Interviewer: The target is peroxiredoxin from Methanocella sp. CWC-04: MEGYRANIGYRAPDFKLKNENGSQVSFHDWREDMQAVLVFIKAVDDRHTRELLIYLKDDAERIESREGRIIAVSYGNVRFNKRLVKELDLPFHILSDEGCDVIKTYGIFNEYDKLVGPAIFVINKGGIIRYIYTASNPEDVPEDTDILAALQGIVSPIMTEHV

The starting nanobody, numbered sequentially rather than by an antibody scheme: QVQLQESGGGLVQAGGSLRLSCAASGSIDSSFALGWYRQAPGKQRELVAVIYNGRTNYADSVKGRFTISRDNAKNTVYLQMDSLRPEDTAVYYCNALDLGGDGENYWGQGTQVTVSS

Computed backbone of the complex, before any changes:
């Protein structure tokens, strides 16, 4: 049975997780009145995961210009996440969801792999999910412009499907 | 640095059709979302339709009646408006949004659409 489901048009489920420094982060409190780019990543240190994180780092200013903040969630432990943040000099936190409770709540948990692939949720200032991306393989990434368009309020459920 | 020129507005009877055109010039590329907004008297400007990367988004009030399209060779965006209603009466503005930059919006001067009952 699936747990609580996060879906477009609904308020993003709140959660509390430890960041890479061991400090507790409450998602909506951390977000305040900002938008969020919430990224779920696998707990692996491989080329694809590093490239995704660097890609988000490179977009961080464009996301901030749209009043957005980036935060990542992994099923890795705090120390694993700290290494990635430090080595890649990330301007955002990676939160530790070792029990996969948040991954399950967001409806992206897989019993065999824990996380099927990277997933990205764009949450507006009201805390409403406006965009969901879920990779079907490691090479699948969203277009830059899809995330940025979602932050600017021009993406809808119909627009996130191919036409 | 981006200039937008609308055309095709006018007076039309309810149930009729109009086709709006917007020619874009200047430093515009595929990272731009092109679209149409409208503003009726005393109301806020609202999104009507937008196109980027071959994808489209429509306001619920115009779905099935309006169609946005883009001619990349001419850097022109069109809004085909069918089954027009008096509540579609507004100034229609062409918009260009630079998704690759800081999110700058560029606007045309607007074209009046009036739908008589």
């Amino acid at each position: 049975m699936e747990g609580y489901r996060a879906n477009i048009g609904y308020r993003a489920p709140d959660f509390k997780l430890k960041n890479e420094n061991g400090s507790q982060v409450s998602f909506h409190d951390w977000r305040e009145d900002m938008q969020a780019v919430l990224v779920f990543i696998k707990a692996v240190d491989d080329r694809h995961t590093r490239e995704l994180l660097i890609y988000l780092k490179d977009d961080a200013e464009r996301i901030e210009s749209r009043e957005g903040r980036i935060i990542a969630v992994s099923y890795g432990n705090v120390r694993f996440n700290k290494r990635l943040v430090k080595e890649l000099d990330l301007p955002f936190h990676i939160l530790s969801d070792e029990g996969c409770d948040v991954i399950k709540t967001y409806g992206i948990f897989n019993e065999y792999d824990k996380l099927v692939g990277p997933a990205i949720f764009v949450i507006n200032k009201g805390g409403i999910i406006r965009y969901i991306y879920t990779a079907s393989n490691p090479e699948d990434v969203p277009e830059d412009t899809d995330i940025l368009a979602a932050l600017q309020g021009i993406v809808s459920p119909i627009m996130t499907e191919h036409v | 640095q981006v200039q937008l020129q609308e055309s095709g507005g006018g007076l039309v009877q309810a149930g009729g059709s109009l086709r709006l055109s917007c020619a874009a010039s200047g430093s515009i590329d595929s990272s731009f979302a092109l679209g149409w907004y409208r503003q009726a008297p005393g109301k806020q400007r609202e999104l009507v339709a937008v196109i980027y990367n071959g994808r489209t988004n429509y306001a619920d009030s115009v779905k099935g009646r309006f169609t946005i399209s883009r001619d990349n060779a001419k850097n022109t965006v069109y809004l085909q408006m069918d089954s027009l209603r008096p509540e579609d009466t507004a100034v229609y503005y062409c918009n260009a949004l630079d998704l690759g930059g800081d999110g700058e919006n560029y606007w045309g001067q607007g074209t009046q659409v009036t739908v008589s009952s």

Designer: All structures and binding effects here are computed, not measured.

Interviewer: The first design changes the nanobody's CDR2 loop: G to D at position 54 and R to L at 55. G54 grazes target V163, and R55 forms a salt bridge with target D146. Does predicted binding go down?

Designer: Yes, it goes down, and no reliable pose emerges. Removing a positive charge and adding a negative one near D146 probably hurts. The starting design remains our reference.

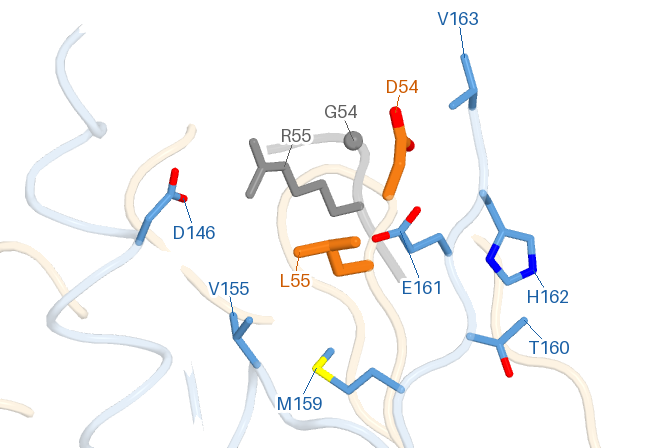
R to L at 55 and G to D at 54 near target D146 and V163, with old side chains gray, new ones orange and target residues blue. The close-ups each come from a single predicted structure, whose polar contacts are dashed; the discussion ignores those that don't recur across predictions.

Interviewer: In CDR3, take L to Y at position 99 and G to W at 101. Both backbones hydrogen-bond to target R66, and L99 rests against T145, L148 and A149. True or false: this is predicted to outperform the reference.

Designer: False, it falls far behind, without a convincing pose. One or both rings may be too bulky here.

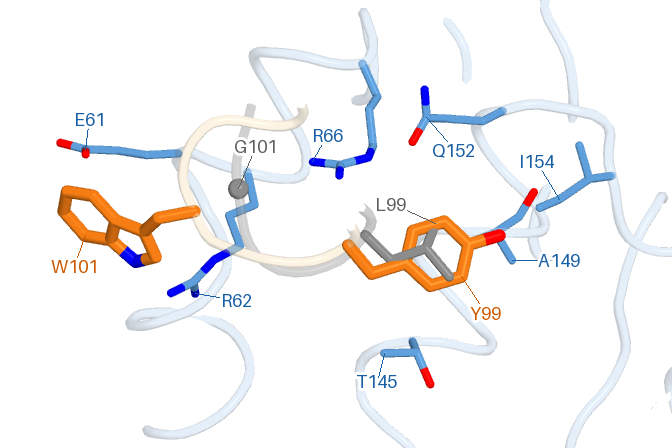
L to Y at 99 and G to W at 101, overlaid on the reference pose near target R66, T145 and A149.

Interviewer: Next is G to D at position 103, whose backbone hydrogen-bonds to target Q152. Claim: predicted binding stays about equal.

Designer: False, it is much worse, and the pose is uncertain. Aspartate may fit this loop poorly, though the contacts don't show why.

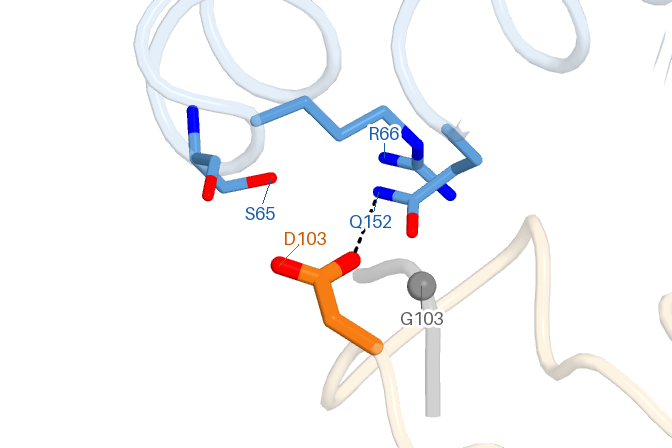
G to D at 103 near target S65, R66 and Q152.

Interviewer: Is predicted binding enhanced by R to K at position 55, the partner of target D146?

Designer: Yes, enhanced. Lysine keeps the salt bridge, while nanobody L47 gains contact with target I154 and I158, and nanobody N57 with I158. The slimmer side chain may let its neighbors settle closer. This becomes the reference.

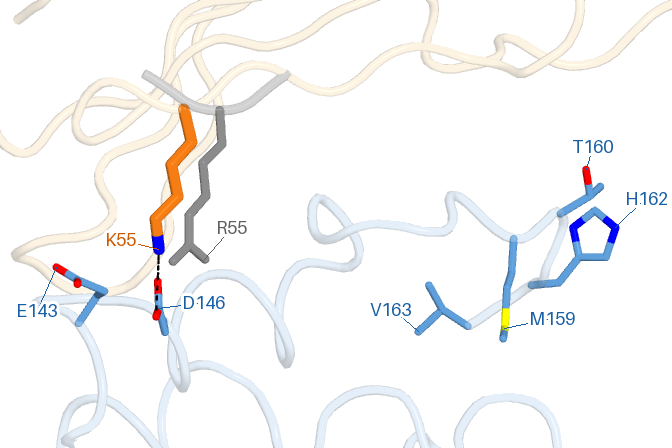
R to K at 55 near target E143 and D146.

Interviewer: Consider Y to A at position 52, Y to R at 58 and D to A at 98. Y52 lies against target A149 and I154, Y58 brushes I158, and D98's backbone bonds to R66. Do we lose predicted affinity?

Designer: Yes, it falls sharply, leaving no dependable pose. Losing the ring at 52 is a plausible cause, but the three mutations can't be separated.

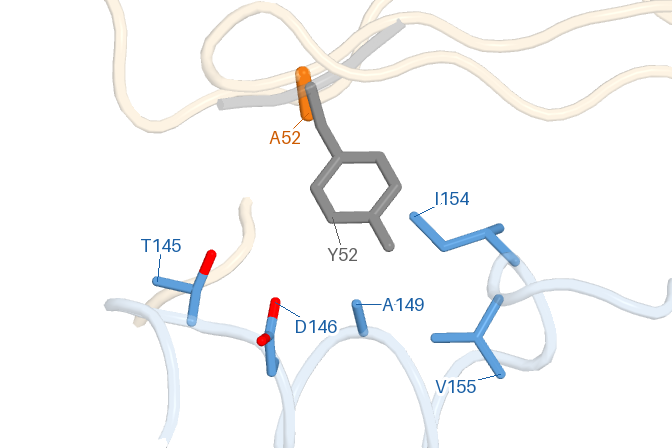
Y to A at 52, overlaid on the reference pose near target A149 and I154.

Interviewer: Try L to V at position 97, G to Y at 100 and D to N at 102. L97 touches target Q152 and I154, G100's backbone bonds to R62, and D102 skims S65 and R66. Does the target get a stronger predicted partner?

Designer: Yes, a stronger one. Y100 keeps the backbone bond, hydrogen-bonds to target D144, and packs against it, R62, T145 and L148. N102's backbone bonds to S65, while V97 retains only Q152. Filling the space beside position 100 probably helps, though no mutation is isolated. All three enter the reference.

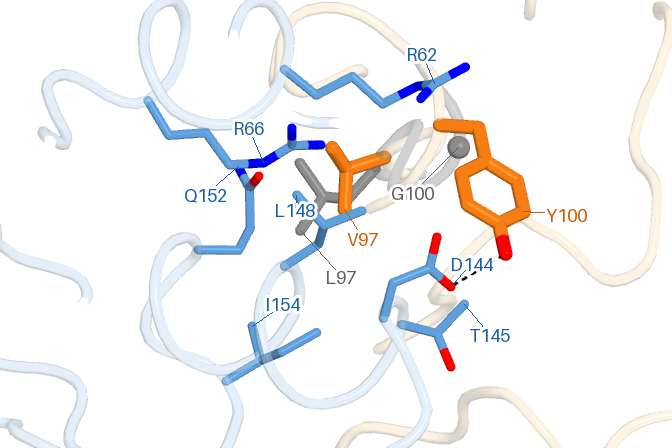
G to Y at 100 and L to V at 97 near target R62, D144 and Q152.

Interviewer: N105 hardly reaches target Q152. After N to H at position 105, does predicted binding go down?

Designer: Yes, it drops, although histidine gains a hydrogen bond to Q152. The contacts don't explain the loss.

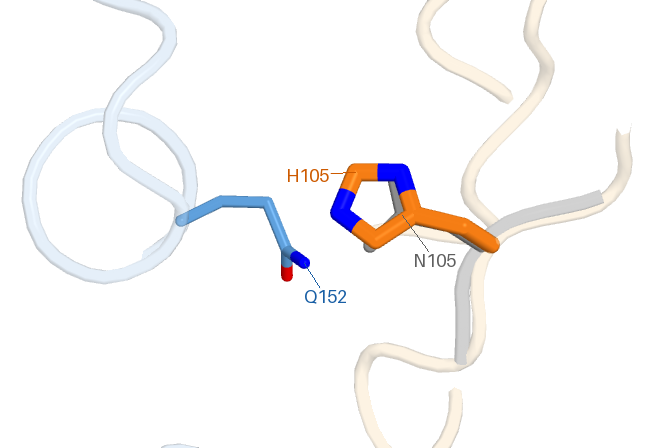
N to H at 105 beside target Q152.

Interviewer: Now K to N at position 55, the salt bridge to target D146, with N to A at 105, at the fringe of Q152. True or false: this is predicted to beat the reference.

Designer: False, it does far worse. N55 offers D146 only a neutral hydrogen bond, A105 makes no lasting contact, and nanobody N57 loses its bond to target I154's backbone. As in the first design, the missing positive charge is a likely cause.

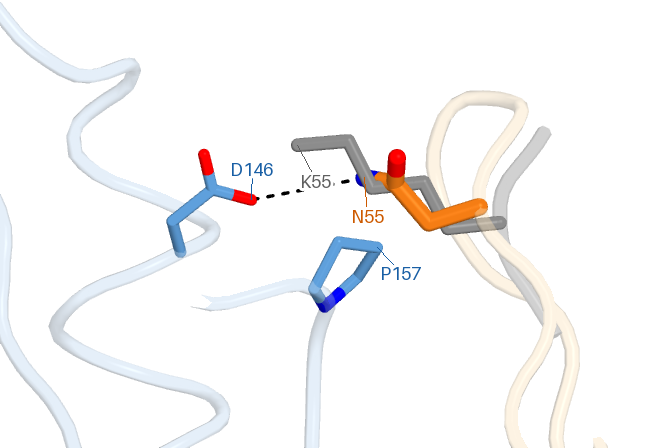
K to N at 55 near target D146.

Interviewer: Take N to M at position 57 and G to N at 101. N57 bonds to target I154's backbone, and G101's backbone to R66. Claim: predicted binding is about equal.

Designer: False, it is much weaker. M57 trades its hydrogen bond for packing on target I154 and V155, and N101 keeps the R66 bond. Nanobody L47 loses target I154, and Y100 loses L148. Either mutation could be unsettling the fit.

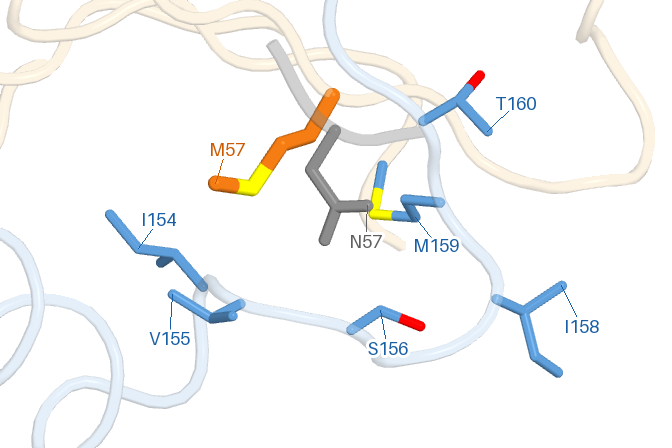
N to M at 57 near target I154, V155 and S156.

Interviewer: Is predicted binding enhanced by G to P at position 103, with its backbone bond to target Q152?

Designer: No, it is essentially unaltered. Proline keeps that bond and adds packing on target S65 and R66. Glycine's flexibility therefore seems dispensable here, but the reference keeps it.

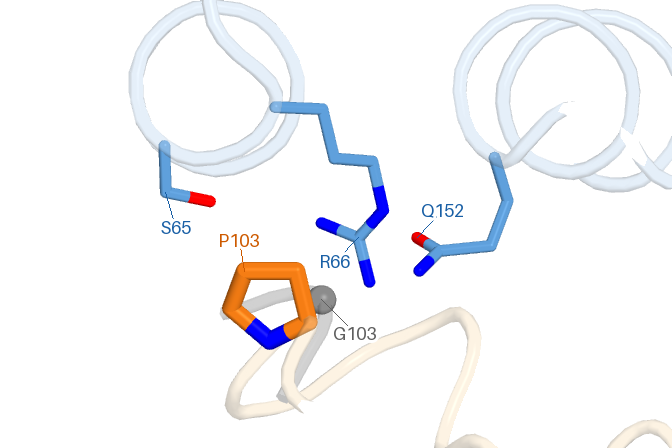
G to P at 103 near target S65, R66 and Q152.

Interviewer: Suppose we make Y to H at position 100 and N to R at 105. Y100 contacts target R62, D144, T145 and L148, while N105 only grazes Q152. Do we lose predicted affinity?

Designer: No, we gain it. H100 gives up L148 but keeps the hydrogen bonds to R62 and D144, so a smaller polar ring seems sufficient. R105 lies along Q152 and bonds to its backbone. Either could drive the gain, and both join the reference.

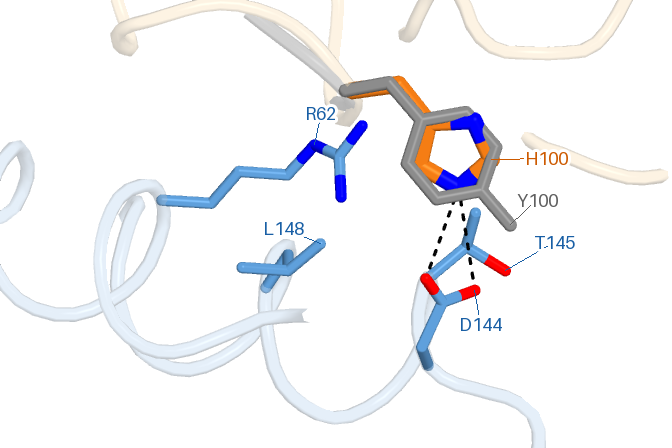
Y to H at 100 near target R62, D144 and T145.

Interviewer: What about N to L at position 57, with R back to N at 105? N57 bonds to target I154's backbone and touches V155 and S156, while R105 holds Q152. Is this a stronger predicted partner?

Designer: Yes, stronger, and the new reference, despite losing both hydrogen bonds. L57 stays against V155 and S156, and nanobody Y52 gains packing on target T145 and D146. Leucine may suit this largely nonpolar loop, which suggests that the earlier methionine design suffered from side-chain shape or its mutation at 101.

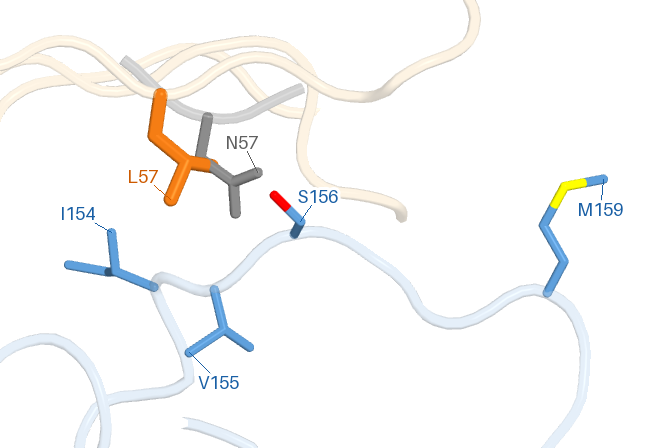
N to L at 57 near target I154, V155 and S156.

Interviewer: Next, G to S at both positions 101 and 103, whose backbones bond to target R66 and Q152 respectively. Does predicted binding go down?

Designer: Yes, it declines. Both bonds survive and S103 adds another to target S65's backbone, but nanobody H100 stops packing on R62. Every design replacing G101 has fared worse, so it may need to stay glycine, though it never changes alone.

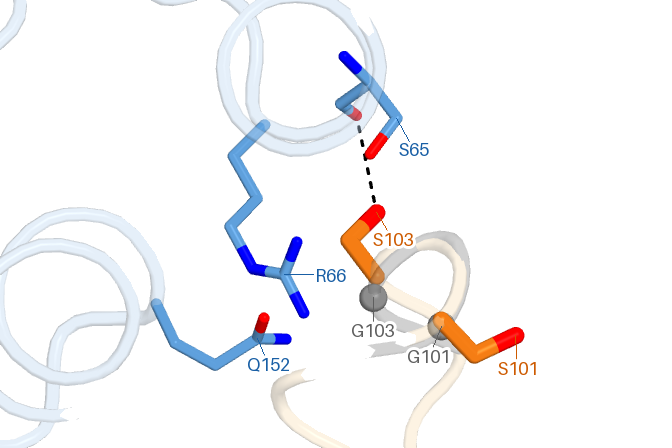
G to S at 101 and 103 near target S65, R66 and Q152.

Interviewer: Take L to I at position 57 and N to Y at 102. L57 sits on target V155 and S156, and N102 brushes S65 and R66. True or false: this is predicted to outperform the reference.

Designer: False, they roughly tie, so the reference stands. I57 touches target I154 and V155, while Y102 spreads over E61, R62 and S65. Nanobody N53 loses its bond to target T145, and H100 its packing on R62, perhaps cancelling any gain.

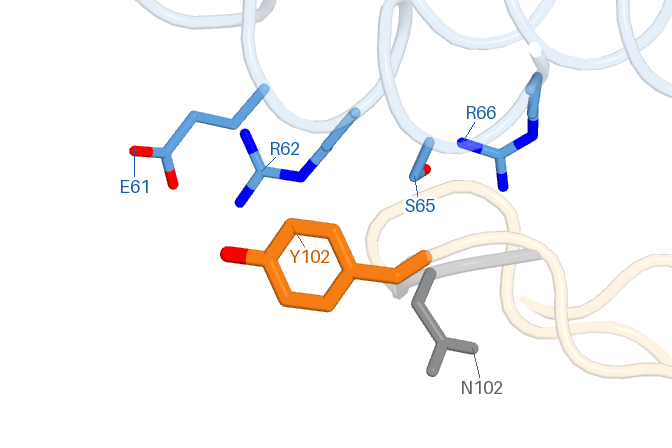
N to Y at 102 near target E61, R62 and S65.

Interviewer: Consider V to I at position 50, Y to F at 52 and N to V at 102. V50 touches target I154, Y52 covers T145, D146, A149 and I154 and hydrogen-bonds to D146, and N102 skims S65 and R66. Claim: predicted binding is about equal.

Designer: False, it is worse. I50 keeps I154 and V102 engages S65, but F52 retains only A149 and I154. Nanobody N53 picks up a bond to D146, yet the missing tyrosine hydroxyl remains a plausible, unproven cause.

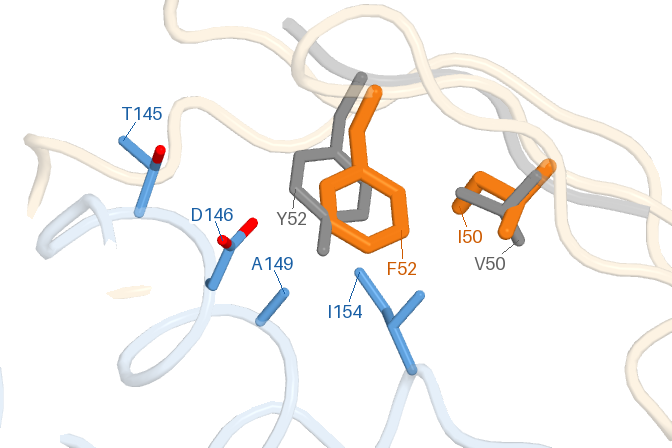
Y to F at 52 and V to I at 50 near target D146, A149 and I154.

Interviewer: Which design comes out best?

Designer: The one that introduces L57, also carrying K55, V97, H100 and N102. It is predicted to bind far better than the start, with a confident interface: QVQLQESGGGLVQAGGSLRLSCAASGSIDSSFALGWYRQAPGKQRELVAVIYNGKTLYADSVKGRFTISRDNAKNTVYLQMDSLRPEDTAVYYCNAVDLHGNGENYWGQGTQVTVSS

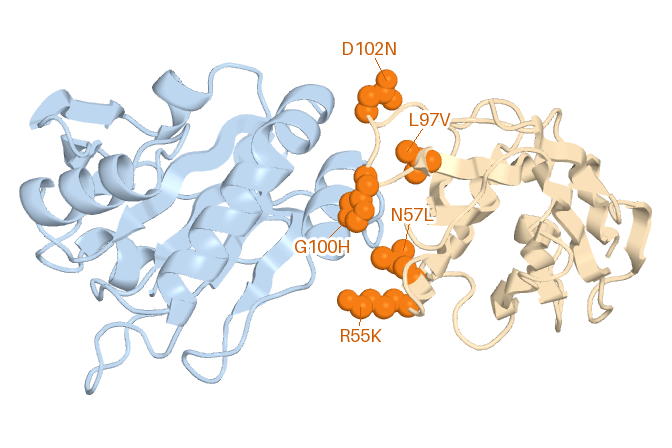
The final complex, target pale blue and nanobody pale orange, with side chains that differ from the start as orange spheres.

Interviewer: What does this target want from a binder?

Designer: In CDR2, the predictions favor lysine at 55 and tyrosine at 52 facing target D146, with N53 bonding to T145. Nonpolar L47, V50 and L57 cover the target loop from I154 to S156.

In CDR3, they favor leucine at 99 against target T145, L148 and A149, and a polar ring at 100 reaching D144. The backbone bonds to target R62, R66 and Q152, with glycine preferred at 101 and glycine or proline at 103.

They argue against losing the charge at 55, stripping down Y52, placing large rings at 99 and 101 together, aspartate at 103 and histidine at 105. Extra contacts alone do not reliably improve predicted binding.